# Designing a minibinder against a GP88 family protein

The target is a GP88 family protein from the Bacillus cereus group, possibly a single domain of it.

Target sequence: MKVKDTFIWSLPPLKTCPGATAACKKSCYAKKAYLAYPSAKKAWEHNDLLTWHADFVEIITNWLNGELNSRRKTSKFKYFRIHESGDFYNQRYLDQWKEIARRFPGIKFLAYTKSGWLDFSNCPENLMIRVSIWEDTNPRLVKNVVDELPRAIMDGMEEKGKTFHCKPTYKCHECRFCWDSQNDVKFSLH

Starting binder sequence: NEIRKRYDFLQRRLMQRMQGTDDDEEFERLMELVEALDRSFDKFAEFAFASTGSGDDDDDDDASDATAEIKARFWALFRRIEAILN

A model of the two together, with the target as the first chain:
Amino acid sequence: MKVKDTFIWSLPPLKTCPGATAACKKSCYAKKAYLAYPSAKKAWEHNDLLTWHADFVEIITNWLNGELNSRRKTSKFKYFRIHESGDFYNQRYLDQWKEIARRFPGIKFLAYTKSGWLDFSNCPENLMIRVSIWEDTNPRLVKNVVDELPRAIMDGMEEKGKTFHCKPTYKCHECRFCWDSQNDVKFSLH
Amino acid sequence: NEIRKRYDFLQRRLMQRMQGTDDDEEFERLMELVEALDRSFDKFAEFAFASTGSGDDDDDDDASDATAEIKARFWALFRRIEAILN
Repeated sequence: MKVKDTFIWSLPPLKTCPGATAACKKSCYAKKAYLAYPSAKKAWEHNDLLTWHADFVEIITNWLNGELNSRRKTSKFKYFRIHESGDFYNQRYLDQWKEIARRFPGIKFLAYTKSGWLDFSNCPENLMIRVSIWEDTNPRLVKNVVDELPRAIMDGMEEKGKTFHCKPTYKCHECRFCWDSQNDVKFSLH
Repeated sequence: NEIRKRYDFLQRRLMQRMQGTDDDEEFERLMELVEALDRSFDKFAEFAFASTGSGDDDDDDDASDATAEIKARFWALFRRIEAILN
């Protein structure tokens, strides 16, 4: 688990990221983990298959209910990171996560996405979606979301307002900016 | 699964072309193809897993006809998009 006290859901990188840019593909950290760790690869490939299942929302609902009923987790696990690897590959899959988030209003969900052509309307208030912008992002792909969603930008990109600079020394379980704030976030490639 | 692999591949090729175009008309045509491909894949996925409790074997004639039509439409769309991209 890369972030303490946080639920994590991942898919295989790149093949589930249709919006990935050339720069993003070059720097994909999740690809290194996917290739280096067979257990992560197997788990993420299984997750991808689950997203096709007609009962995907129910499967995740039951899993989360089981996790939340654990005594060790009931007071600490109020955060969920969707896609530490992977992305919303199409509208049906995105809508499934909207429904999951609606069922768990006590959990704050976070996802970064390059899938700017999808419809992010009617997201529940506990689902934070940040649009990832890289130097080679085609503005046409994000035109419908760039003024509606908070951004996640890389170092060197132009800031449009107050922007939180995420430093490598920050611990996400103490910070929680990406879950809690509507302001943009800027990441370093280092 | 072969259809999932072909869906991923073609979707990424469409997106790569859309990332690189400055032509609004080309962008909109490619977006329509992405949406059609997504609908066709989702329809296949729905049928592939619709009968998990009773139709796990691959030898169902009536379900086979509907599934075969959905697969045929996906491959026809796949070939059309491939021709446009090549």

All structures and effects on binding described here are computed, not measured.

## Binder helices facing target Tyr89, Asn90 and Trp52

Design 1 makes D42L in helix 2 of the starting binder, where Asp42 hydrogen-bonds to target Asn90 and forms a salt bridge with target Arg92. Predicted affinity decreases sharply, and the start remains the running best. Leucine still rests against Arg92 but makes neither polar interaction, and binder Asp38 loses contact with Asn90. The site probably needs a polar side chain.

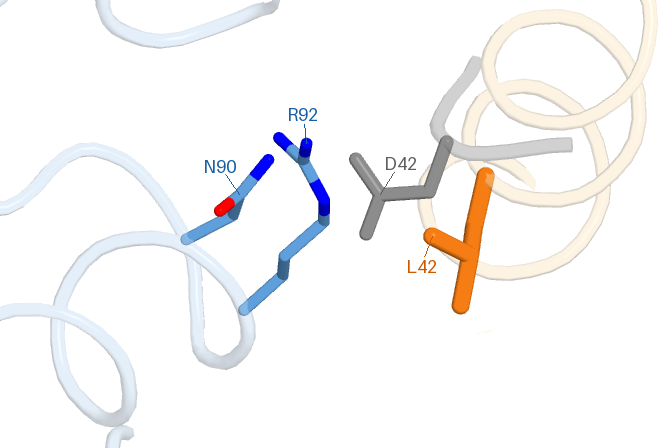
D42L beside target Asn90 and Arg92, with the old side chain gray, the new one orange and target residues blue. Dashes in these pictures mark polar contacts in a single prediction; the discussion ignores those that don't recur across predictions.

Design 2 tries Q11N in helix 1, where Gln11 touches target Pro18 and hydrogen-bonds to the backbone of target Tyr89. Predicted affinity decreases. Asparagine keeps both contacts, so they do not explain the result; its shorter reach may strain the bond.

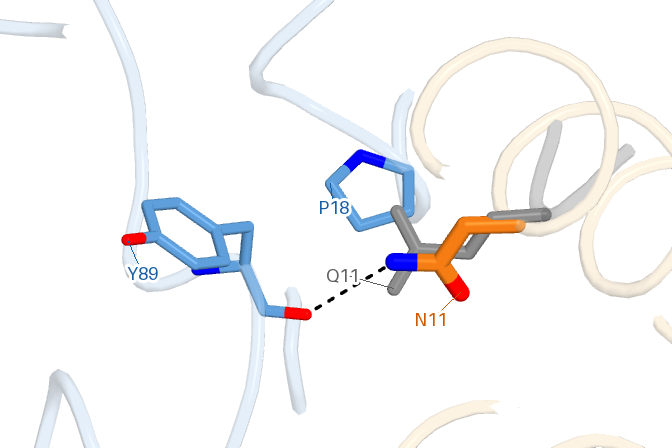
Q11N with target Pro18 and Tyr89.

In design 3, D42N replaces the binder aspartate that engages target Asn90 and Arg92 with its neutral amide. Predicted affinity is essentially unchanged, and the change is not kept. Asn42 loses the salt bridge but still bonds to Asn90 and touches Arg92. Together with D42L, this suggests that hydrogen bonding matters more here than charge.

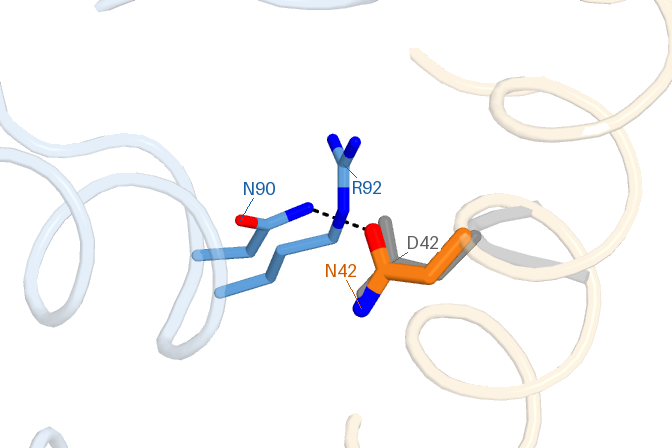
D42N with target Asn90 and Arg92.

Design 4 introduces F41M in helix 2, where Phe41 lies against target Trp52. The change decreases predicted affinity. Methionine still reaches Trp52, while several nearby contacts shift. A flexible chain probably fits the tryptophan less well than a rigid aromatic ring does.

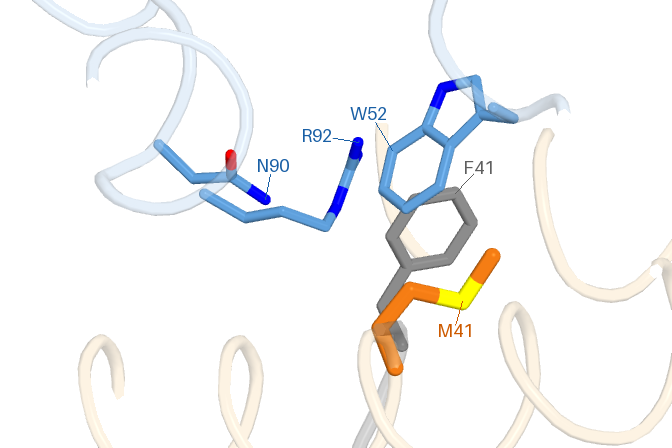
F41M with target Trp52, Asn90 and Arg92.

## Charges at target Lys143 and Asp48

Design 5 carries E28Q in helix 2, where Glu28 only grazes target Lys143. Predicted affinity holds about level, so the running best stands. Gln28 has no persistent target contact, and this position appears to contribute little.

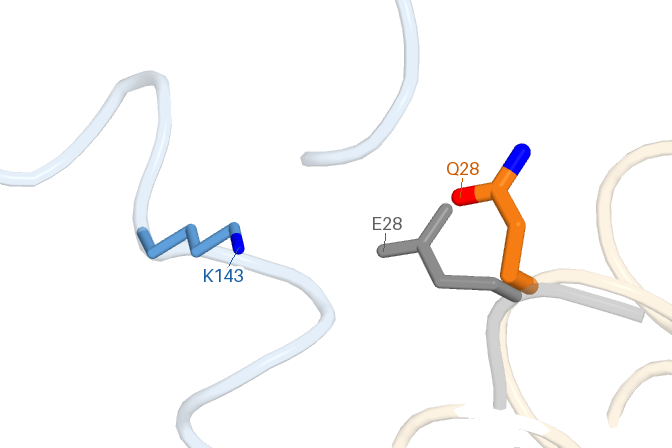
E28Q with target Lys143.

Design 6 places R4H early in helix 1, where Arg4 forms a salt bridge with target Asp48 and leans on target Trp52. A decrease in predicted affinity follows. Histidine keeps the Trp52 contact but, being shorter and mostly neutral, loses the salt bridge, which is the likely cost.

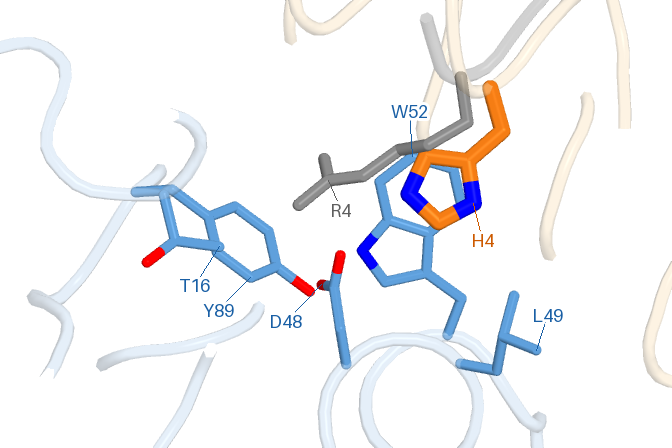
R4H with target Asp48, Trp52 and their neighbors.

## Helix 1 along the target loops at Pro18 and Asn138

Design 7 makes M18R near the end of helix 1, where Met18 bonds to target Asn138 through its own backbone. Predicted affinity decreases. Arginine touches target Leu141, but the Asn138 bond disappears, and binder Gln19, Thr21 and Asp22 lose or swap hydrogen bonds. The long, charged side chain may unsettle the turn into the binder's loop.

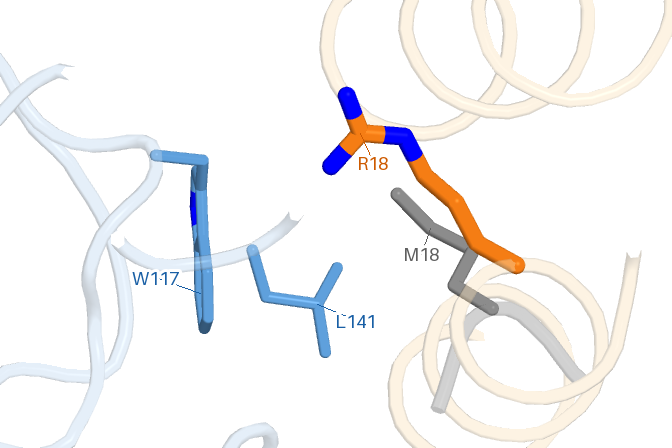
M18R with target Trp117 and Leu141.

Design 8 changes the adjacent position with Q19Y. Binder Gln19 hydrogen-bonds to the backbones of target Gly19 and Asn138 and touches target Leu141. Relative to the running best, predicted affinity decreases. Tyrosine keeps the Gly19 bond and spreads over target Gly19, Thr21, Asn138 and Leu141, but no longer bonds to Asn138. The extra surface apparently does not repay that loss.

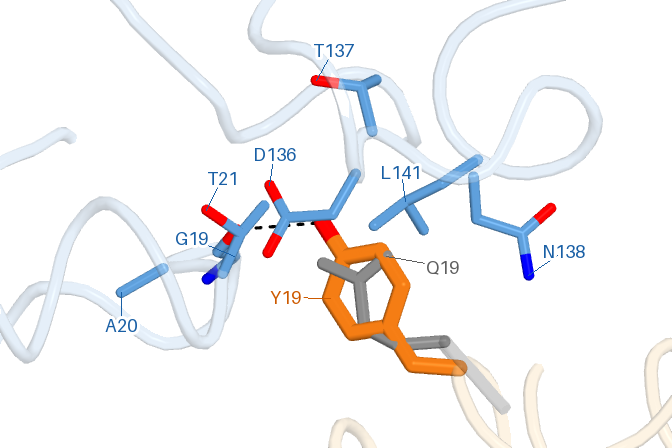
Q19Y among target residues including Gly19, Thr21, Asn138 and Leu141.

Design 9 applies Q11V to the binder glutamine that contacts target Pro18 and bonds to the backbone of target Tyr89. The result is a large decrease in predicted affinity. Valine touches Pro18 but cannot make the hydrogen bond, and its branched shape is less suited to a helix. Since Q11N keeps the bond and costs less, the bond probably matters.

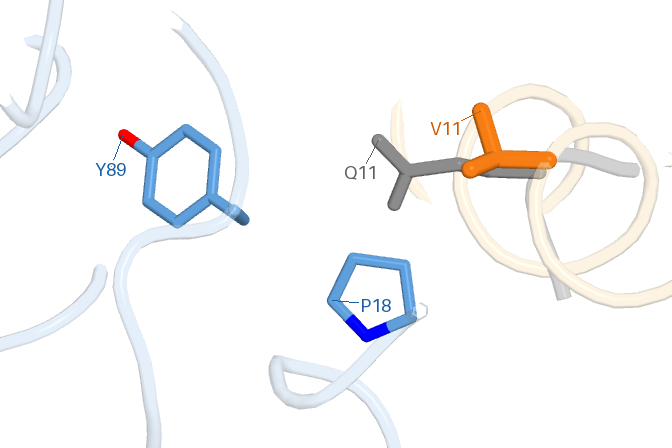
Q11V with target Pro18 and Tyr89.

## Interface edges at target Trp52 and Asn138

Design 10 brings F49N to helix 2, where Phe49 sits against target Trp52. Predicted affinity increases, and this design becomes the running best. Asn49 hydrogen-bonds to the Trp52 backbone and touches target His53 and Ala54. A small amide seems to suit the backbone left accessible where the target helix ends.

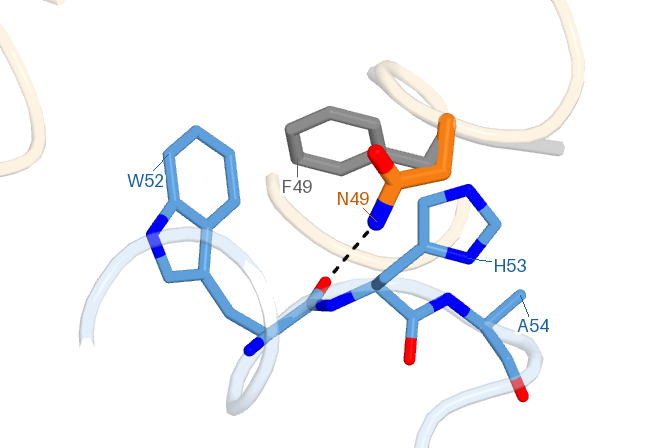
F49N with target Trp52, His53 and Ala54.

Design 11 adds M18A on top of F49N, trimming the binder methionine whose backbone bonds to target Asn138. The change increases predicted affinity, making F49N+M18A the running best. Ala18 preserves that bond, while binder Met15 gains contact with target Leu141 and binder Gln19 bonds to the backbone of target Ala20. Unlike arginine, small, helix-favoring alanine may let its neighbors settle against the target.

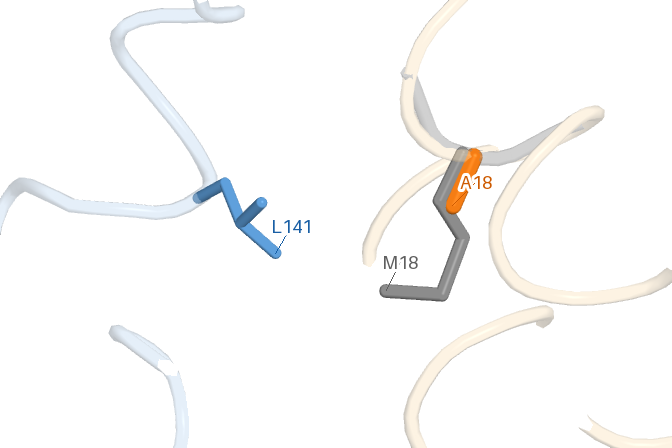
M18A with target Leu141.

## Side chains facing target Asn90, Lys15, Lys143 and Asp48

Design 12 tests Y7E in helix 1. In the running best, Tyr7 touches target Tyr89 and hydrogen-bonds to target Asn90. Predicted affinity decreases steeply. Glu7 finds no stable partner on the target, and binder Asn1, Asp8 and Ala18 also lose contacts. Tyrosine likely supplies a combination of reach and aromatic surface that glutamate lacks.

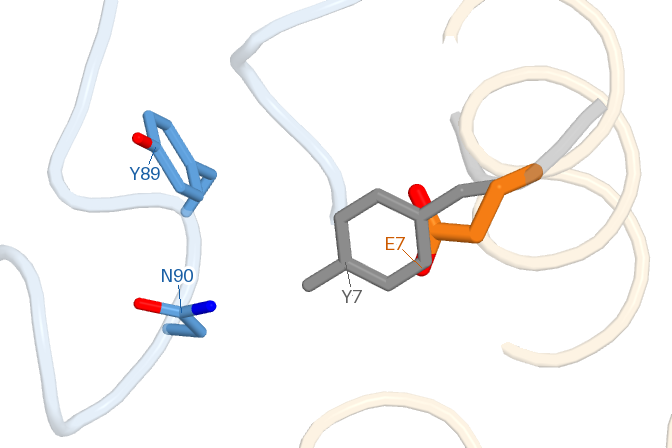
Y7E with target Tyr89 and Asn90.

Design 13 makes D8H in helix 1, where Asp8 rests against target Lys15. Here predicted affinity decreases. His8 touches target Lys15, Asp48 and Tyr89 and hydrogen-bonds to Asp48, while binder Arg12 loses contact with Lys15. The contacts offer no clear explanation, though removing a negative charge near the lysine may outweigh the gains.

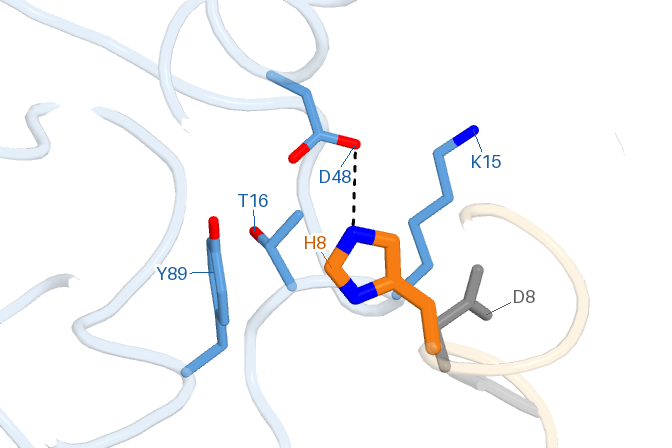
D8H with target Lys15, Thr16, Asp48 and Tyr89.

Design 14 introduces E28F in helix 2, where Glu28 of the running best forms a salt bridge with target Lys143. There is no appreciable shift in predicted affinity, and glutamate stays. Phe28 makes no lasting target contact, so the bridge seems dispensable, consistent with E28Q.

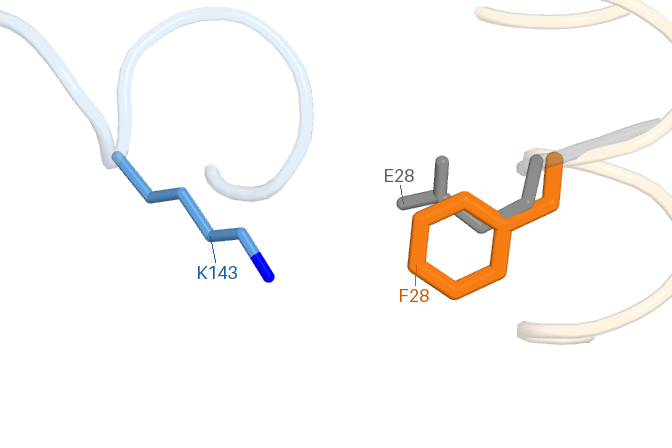
E28F with target Lys143.

In design 15, R4I replaces the binder arginine that pairs with target Asp48 and touches target Trp52. Predicted affinity decreases. Like histidine, isoleucine keeps the Trp52 contact and loses the salt bridge. Binder Asp8 also ends up near the like-charged Asp48, suggesting that arginine helps offset repulsion between the two acids.

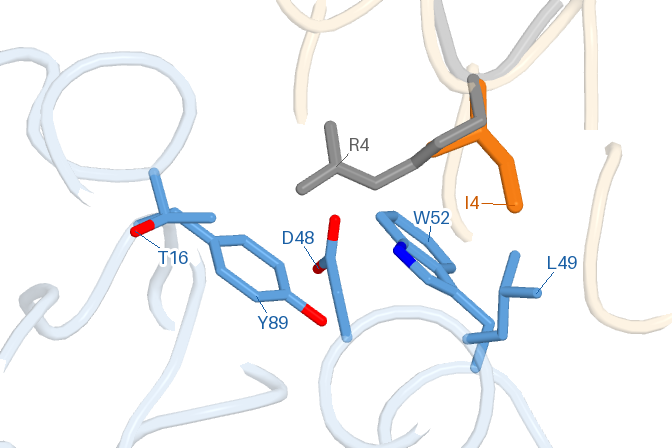
R4I with target Asp48, Leu49, Trp52 and their neighbors.

## The whole interface

The overall best is design 11, F49N+M18A, with a large increase in predicted affinity over the start and a confidently modelled interface.

Final binder sequence: NEIRKRYDFLQRRLMQRAQGTDDDEEFERLMELVEALDRSFDKFAEFANASTGSGDDDDDDDASDATAEIKARFWALFRRIEAILN

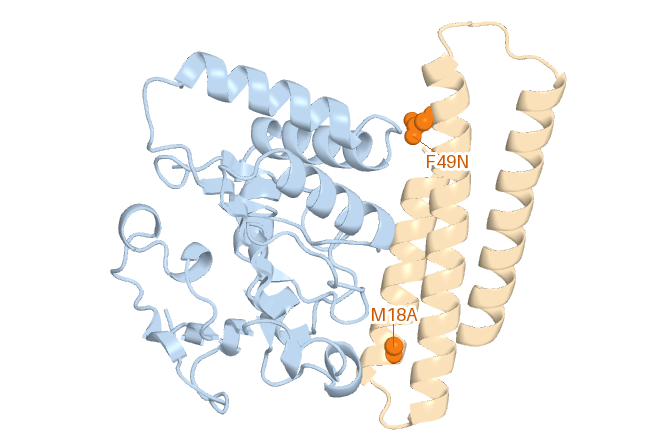
The final complex, with the target pale blue, the binder pale orange and the side chains changed by F49N+M18A as orange spheres.

The predictions favor a binder that hydrogen-bonds to the target's backbone through amide side chains: Gln11 to target Tyr89, Gln19 to target Gly19 and Ala20, and Asn49 to target Trp52. Around target Asn90, they favor binder Tyr7 and either aspartate or asparagine at position 42. Target Trp52 is best served by aromatic Phe41 and target Asp48 by long, positive Arg4, among the side chains tried. Binder position 18, which bonds through its backbone, does best with small alanine, while position 28 tolerates acidic, amide and aromatic side chains.

For predicted affinity, the changes most worth avoiding are hydrophobic replacements that remove the hydrogen bonds at binder positions 11 and 42, and glutamate at position 7. The predictions also disfavor His8, Arg18 and Tyr19 in the binder: each reaches new target residues, but apparently at the expense of more useful interactions.